# Editing a nanobody against an MqsR family toxin

The target is a type II toxin-antitoxin system MqsR family toxin from Coriobacteriales: MAGTRNRPTYDLDEVRDLVMADHSRMRSRADRFVRAHYGMMAREVVRSVFAAMRREHFVKSVELEKRPGTWADVYVRMVYDDVEWYVKFFIDGDEPTVEIWSLNWDGTVH

The starting nanobody, numbered sequentially rather than by an antibody scheme, is: QVQLVESGGGLVQAGGSLRLSCAASGYISDDYRVGWFRQAPGKEREGVAAMFWDGDNALYADSVKGRFTISRDKGKNTVYLQMDSLKPEDTATYYCAAGDFFGLRGGADHWGQGTQVTVSS

Modelled complex:
């Protein structure tokens, strides 16, 4: 049974620094989505969405069903390319890497 | 392992209301979203509403904002869509969906078989 927390598991400033330094990896499903829609711009889109993240976009930290013991932070409503984004990630490994578990469109900006 | 079954569709006059239900069998993880999609003949399936299984962060398509409300009851393992002020353009097959990756543009892991909603003028 997966758990939920009301505060981030990971420091957002560290997360953004890691993504900007290309210390990140995408679950194949997320990678496939962004490459399908943005092609060669995919890496810049990922960086831009993370650069738009602010603390008020945080929703929850959640234990992943497919990786028991791993907590992922969920952020929504970052705006890039006239859409709102949904992002879920965790930090993994001794050379910390941001594992981008979800990166997808949620809605349109109005 | 999650199976979704929709009910509550039917024929209704424009301006009327319907409430769709989606009974889930099996465990829905708190890292999941649940939601509703719809598809009219000849059109692509589109997202209608979604929410986190464990919370209140509801998201709606612009075409249904203010008229439709998504909710869920964890105790009954059920997702709902309250549909008010229905219009003929809401006519579609409505699908319940769940998954850990999806947004209104798709990506859900689990889908129901659908329930028909027909709105007459």
């Amino acid at each position: 049974m997966a758990g939920t927390r009301n505060r981030p598991t990971y420091d957002l400033d560290e997360v953004r620094d890691l993504v900007m330094a290309d210390h990140s990896r995408m679950r194949s499903r997320a990678d496939r989505f962004v490459r399908a829609h943005y092609g060669m711009m995919a890496r810049e889109v990922v960086r831009s969405v993370f650069a738009a993240m602010r603390r008020e976009h945080f929703v929850k930290s959640v234990e992943l069903e497919k990786r028991p013991g791993t907590w992922a932070d969920v952020y929504v409503r970052m705006v890039y390319d006239d859409v709102e984004w949904y992002v879920k990630f965790f930090i993994d490994g001794d050379e910390p890497t941001v594992e981008i578990w979800s990166l997808n469109w949620d809605g349109t900006v109005h | 392992q999650v199976q979704l079954v929709e009910s509550g569709g039917g024929l209704v006059q424009a301006g009327g209301s319907l409430r769709l239900s989606c009974a889930a069998s099996g465990y829905i993880s708190d890292d999941y979203r649940v939601g509703w999609f719809r598809q009219a003949p000849g059109k692509e399936r589109e997202g209608v509403a979604a929410m986190f299984w464990d919370g209140d962060n509801a998201l709606y398509a612009d075409s249904v904002k203010g008229r439709f409300t998504i909710s869920r009851d964890k105790g009954k393992n059920t997702v709902y869509l309250q549909m008010d002020s229905l219009k003929p353009e809401d006519t579609a097959t409505y699908y319940c969906a769940a998954g850990d990756f999806f947004g209104l543009r798709g990506g859900a892991d689990h889908w129901g078989q659908g329930t028909q909603v027909t709105v007459s003028s």

All structures and binding outcomes here are computed predictions, untested by experiment.

## The CDR2 contact patch and CDR3

The first variant, F52→M/A108→I, is predicted to bind worse than the starting design. F52 in CDR2 rests against target V59, K60, V74, V76 and Y86, while A108 in CDR3 only grazes target R29. The variant cannot be placed reliably. Losing a ring from that largely hydrophobic patch may hurt, but either edit could be responsible.

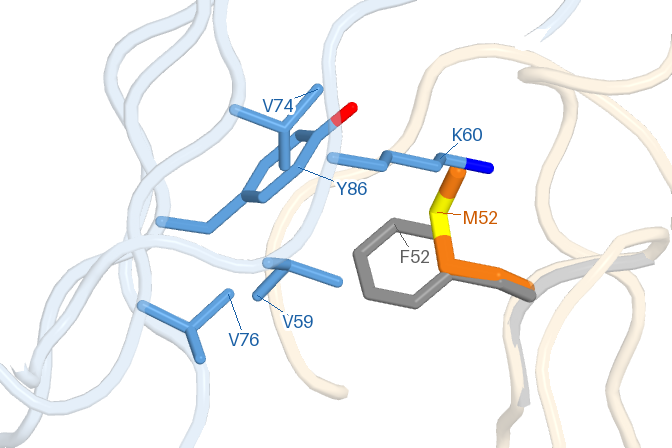
F52→M overlaid on the earlier pose near target V59, K60, V74, V76 and Y86, with the old side chain gray, the new one orange and target residues blue. Only one of the repeated predictions is pictured each time, with dashes for its possible hydrogen bonds; only those that persist from model to model count as bonds in the text.

With R105→Y in CDR3, predicted affinity rises. Both side chains lie against target W105, and binder D100 gains a hydrogen bond to target W101. Aromatic packing or the removal of a positive charge could be helping. This variant becomes the best design so far.

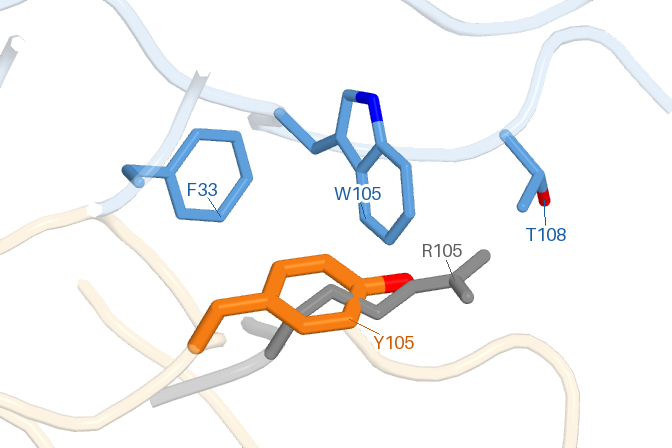
R105→Y with target F33, W105 and T108.

F102→N, also in CDR3, is disfavored by the calculation. Phenylalanine only brushes target N104, whereas asparagine packs and hydrogen-bonds there, and binder D100 gains contacts with target R29 and K88. These gains do not explain the decline, and F102 stays.

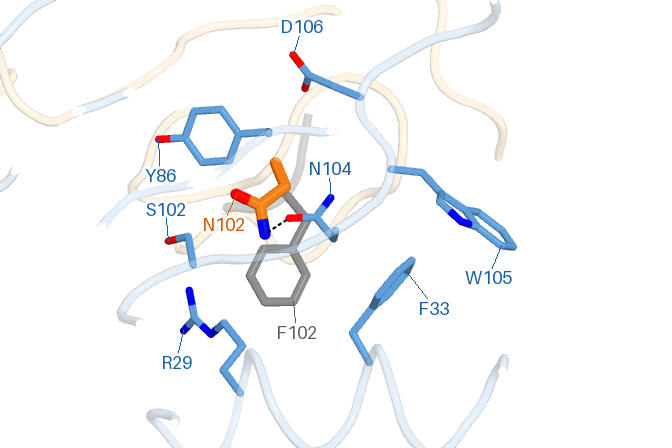
F102→N with target R29, Y86, S102 and N104.

Predicted affinity falls sharply for G103→W/D109→R, which yields no dependable pose. G103 sits lightly against target N104 and D106, where tryptophan may not fit. D109 forms salt bridges with target R29 and K66, which would tend to repel arginine. Either could account for the loss.

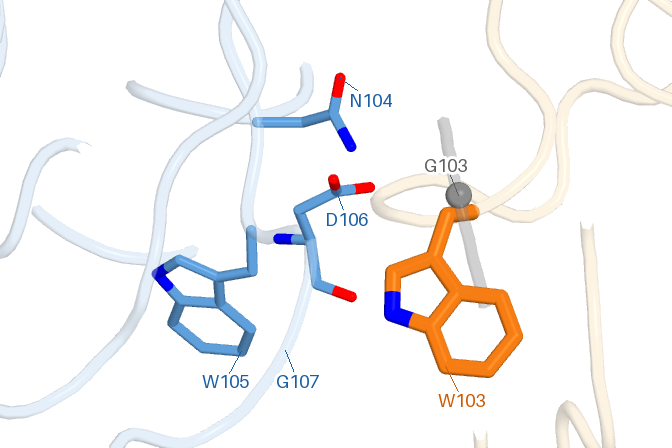
G103→W overlaid on the earlier pose near target N104, W105 and D106.

The CDR3 pair F102→W/G107→Y is predicted to bind worse. W102 makes a backbone hydrogen bond to target N104, while position 107 trades its backbone hydrogen bond to target R29 for packing. The added bulk may strain the loop, and neither edit is kept.

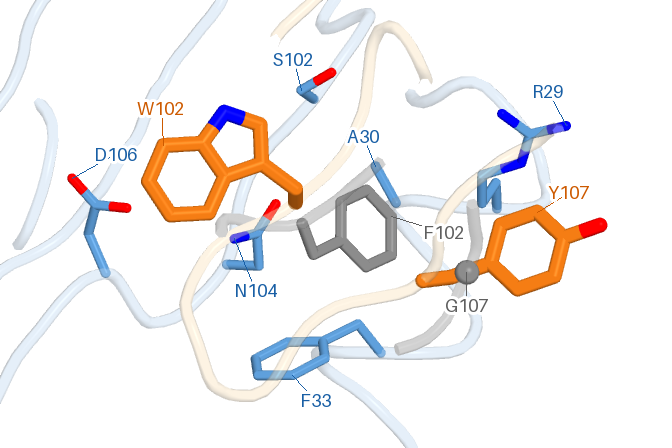
F102→W/G107→Y with target R29, F33, S102 and N104.

## The target's N-terminus and strands

D30→N in CDR1 leaves predicted affinity about level. The backbone hydrogen bond to target K60 survives, while packing on target T4 gives way to packing and a hydrogen bond at A2. The exchange appears even, and the best design so far is unchanged.

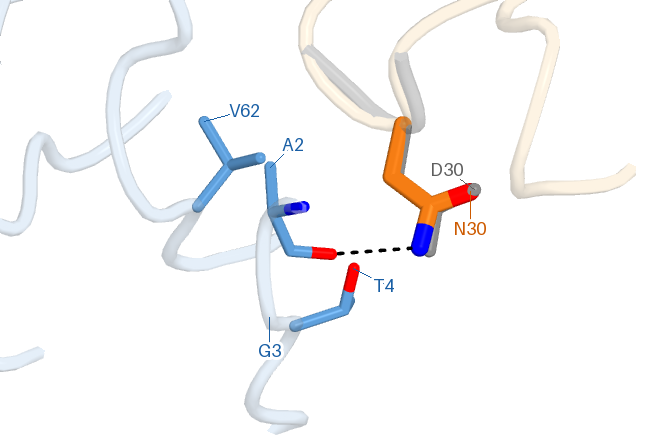
D30→N with target A2, G3, T4 and V62.

The calculation favors D30→N/N57→Y. In CDR2, N57 hardly reaches target V76, but tyrosine packs against both V76 and R77. N30 keeps the backbone bond to target K60, and binder L104 gains one to target D106, although binder D100 lets go of target W101. Since D30→N alone makes little difference, the larger ring probably supplies the gain. Both edits are carried forward.

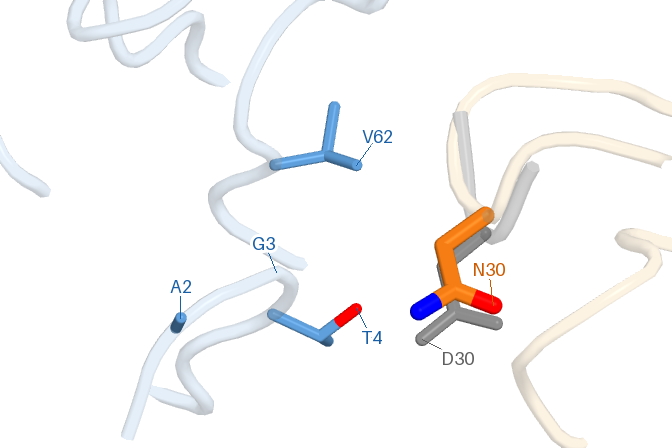
D30→N, from the paired variant, with target A2, G3, T4 and V62.

For Y57→F/Y105→R, predicted affinity falls. F57 still covers target V76 and R77, but R105 touches only target W105, where tyrosine also reaches V83, D106 and G107. The backbone bond from binder L104 disappears too. Undoing the earlier gain at 105 is a plausible cause, though the missing hydroxyl at 57 may contribute.

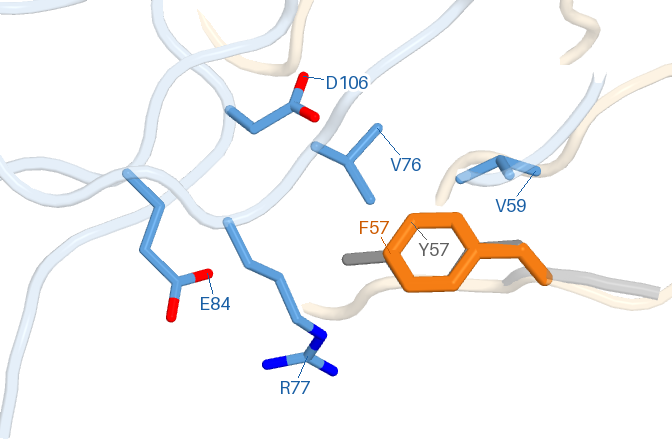
Y57→F with target V59, V76 and R77.

G55→V/Y105→E is predicted to bind better and becomes the best design so far. Valine in CDR2 packs against target K60, where glycine has no lasting contact. Binder N30 gains a hydrogen bond to target T4, and D31 swaps a backbone bond for a salt bridge with target K88, while D100 loses its salt bridge to target R27. E105 gives up all of the tyrosine's packing, so a ring there seems dispensable. The credit cannot be divided between the edits.

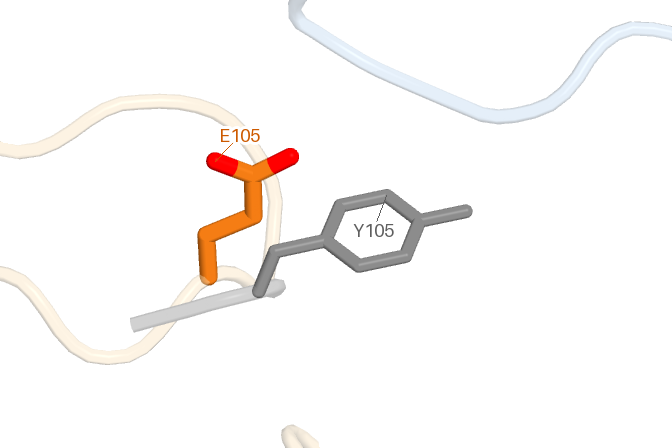
Y105→E, with the old binder overlaid on the new pose and no target residue near enough to draw.

## CDR3 around target R29 and Y86

The variant F101→T/A108→Y is disfavored by the calculation. Position 101 touches the target only lightly with either side chain, and 108 has no stable contact. Binder D100 and D109 gain salt bridges, but F102 leaves target Y86 and S102, and G103 loses its backbone bond to target D106. The edits may act indirectly, by reshaping the loop.

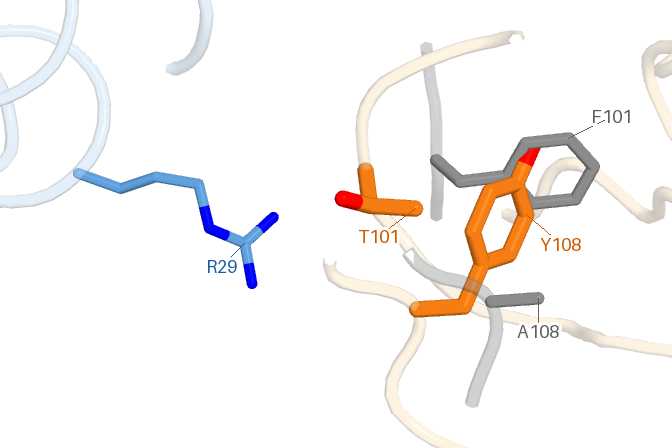
F101→T/A108→Y with target R29.

Predicted affinity drops with D100→E. Aspartate forms salt bridges with target R29 and K88, and the longer glutamate adds R27 and K66. Binder F101 gains packing, but F102 again leaves target Y86 and S102, and N30 loses its bond to target T4. The extra charge pairs apparently fail to repay the disturbed fit.

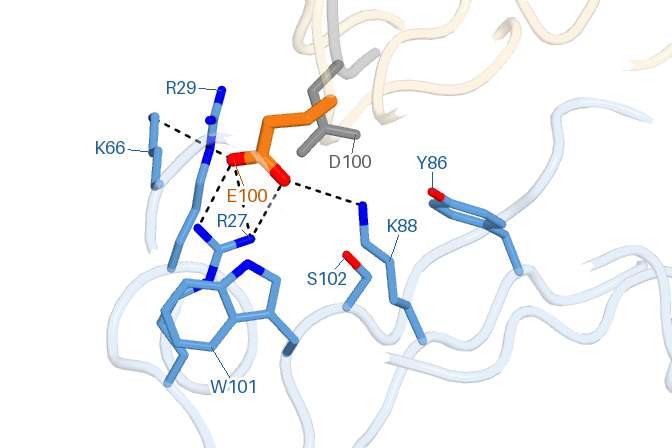
D100→E with target R27, R29, K66, Y86 and K88.

L59→M/F102→W is predicted to bind worse. M59 in CDR2 packs on target D106, which leucine only skims. W102 retains target R29 and N104 but lacks the phenylalanine's contacts with Y86 and S102, and contacts with target T4 and H110 also drop out. Phenylalanine may simply fit better, although tryptophan is not tested alone.

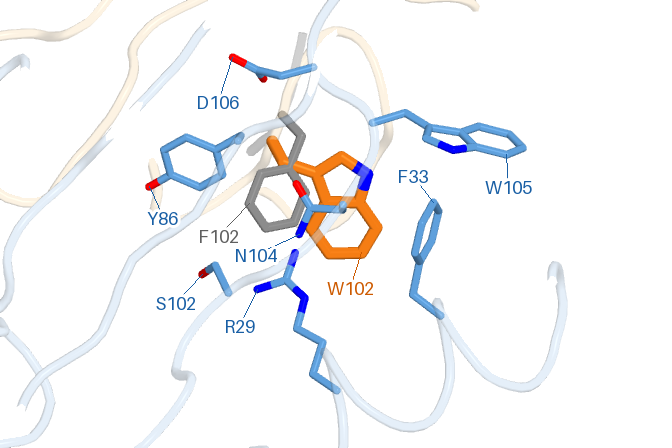
F102→W with target R29, Y86, S102 and N104.

On its own, A108→Y is strongly disfavored by the calculation. Neither side chain holds a contact with the target, yet the pose shifts. Binder D54 loses packing on target T4, framework D62 its hydrogen bond to target H110, and D100 its salt bridge to target K88. A small residue here probably helps preserve the loop's shape.

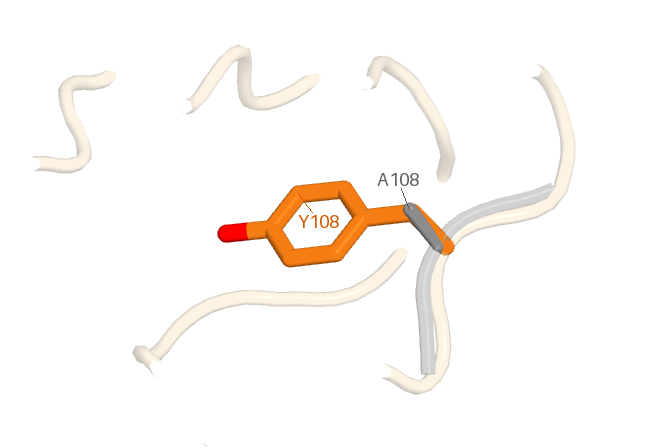
A108→Y, with the old binder overlaid on the new pose and no target residue near enough to draw.

## CDR1 and CDR2 around target T4, K60 and D106

Predicted affinity falls steeply with N30→Y/Y57→F. Y30 spreads over target A2, G3, V62 and E65 and hydrogen-bonds to the E63 backbone, but loses the asparagine's bonds to target A2, T4 and K60. F57 keeps its packing and adds target V59, while binder D62 loses target H110. The lost hydrogen bonds are a likely cost, though the edit at 57 may share the blame.

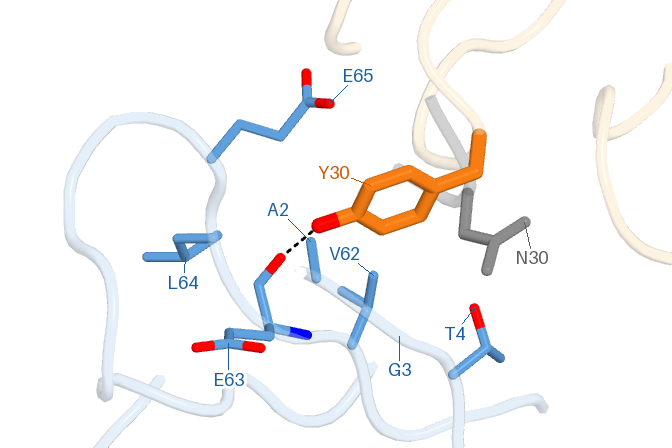
N30→Y with target A2, G3, T4, V62, E63 and E65.

The CDR2 pair V55→D/L59→N is predicted to bind much worse. D55 gives up the packing on target K60 without forming a salt bridge to it. N59 hydrogen-bonds to the backbone of target D106, but binder F102 loses target Y86 and S102. Trading nonpolar side chains for polar ones seems costly at one or both sites.

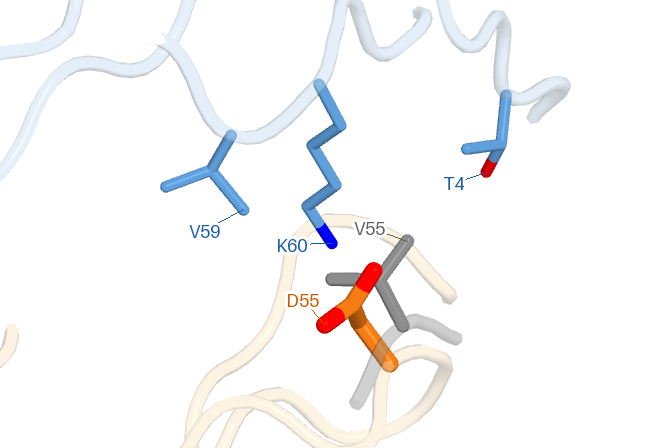
V55→D with target T4, V59 and K60.

With N30→L, predicted affinity declines. Leucine packs on target G3 and T4 and preserves the backbone bond to K60, but cannot make the amide's hydrogen bonds to A2 and T4. Binder R33 and D54 also lose packing. This suggests that the target's N-terminus prefers a small polar partner.

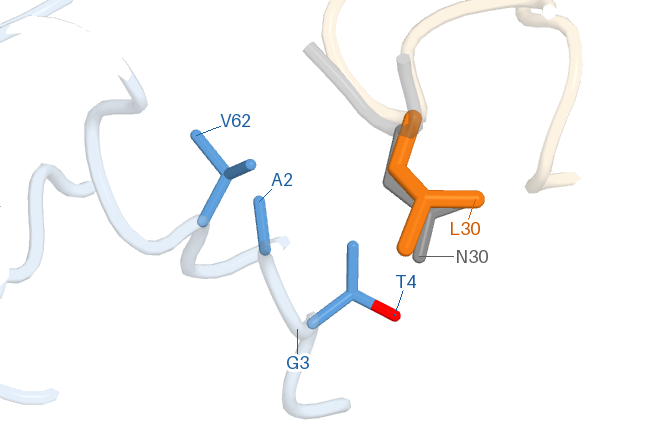
N30→L with target A2, G3, T4 and V62.

The calculation disfavors R33→N in CDR1. Arginine lies against target Y86 and forms a salt bridge with target D106, while asparagine offers only a hydrogen bond to Y86. The salt bridge between binder D31 and target K88 also goes. Both length and positive charge probably matter here.

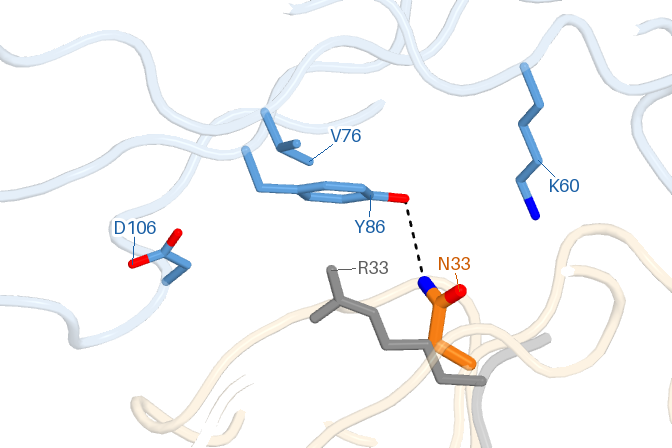
R33→N with target K60, V76, Y86 and D106.

## The interface as a whole

The best design overall carries D30→N/G55→V/N57→Y/R105→E. It is predicted to bind much better than the start, with a confidently modelled interface.

Its sequence is: QVQLVESGGGLVQAGGSLRLSCAASGYISNDYRVGWFRQAPGKEREGVAAMFWDVDYALYADSVKGRFTISRDKGKNTVYLQMDSLKPEDTATYYCAAGDFFGLEGGADHWGQGTQVTVSS

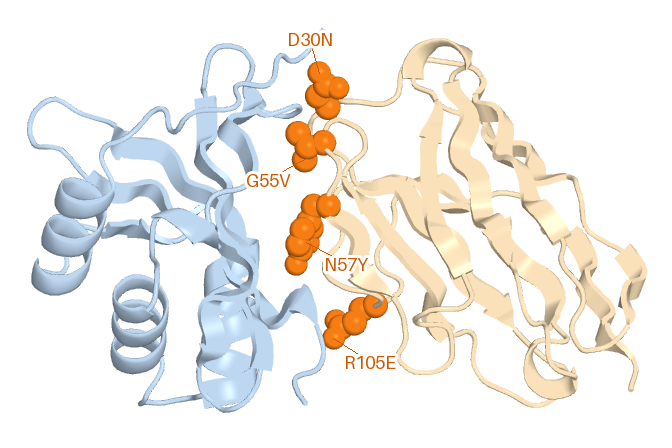
The final complex, with the target pale blue, the binder pale orange and side chains that differ from the start as orange spheres.

The predictions favor a binder that covers the target's strands with aromatic and nonpolar side chains: F52 on target V59, K60 and Y86, V55 on target K60, and Y57 on target V76 and R77. In CDR3, they favor phenylalanine at 102, against target R29, Y86, S102 and N104.

Around that packing, the favored design matches the target's charges. Binder R33 pairs with target D106, D31 with target K88, D54 with target K60, and the short acid D100 with target R29 and K88. A small polar residue at binder position 30 suits the target's N-terminus.

The calculations argue against bulk at binder position 108, large hydrophobic residues at 30 and a longer acid at 100. Less certainly, since these edits come in pairs, they discourage enlarging G103 or G107 and making 55 and 59 polar. Added hydrogen bonds and salt bridges do not reliably raise predicted affinity, especially when existing packing is lost.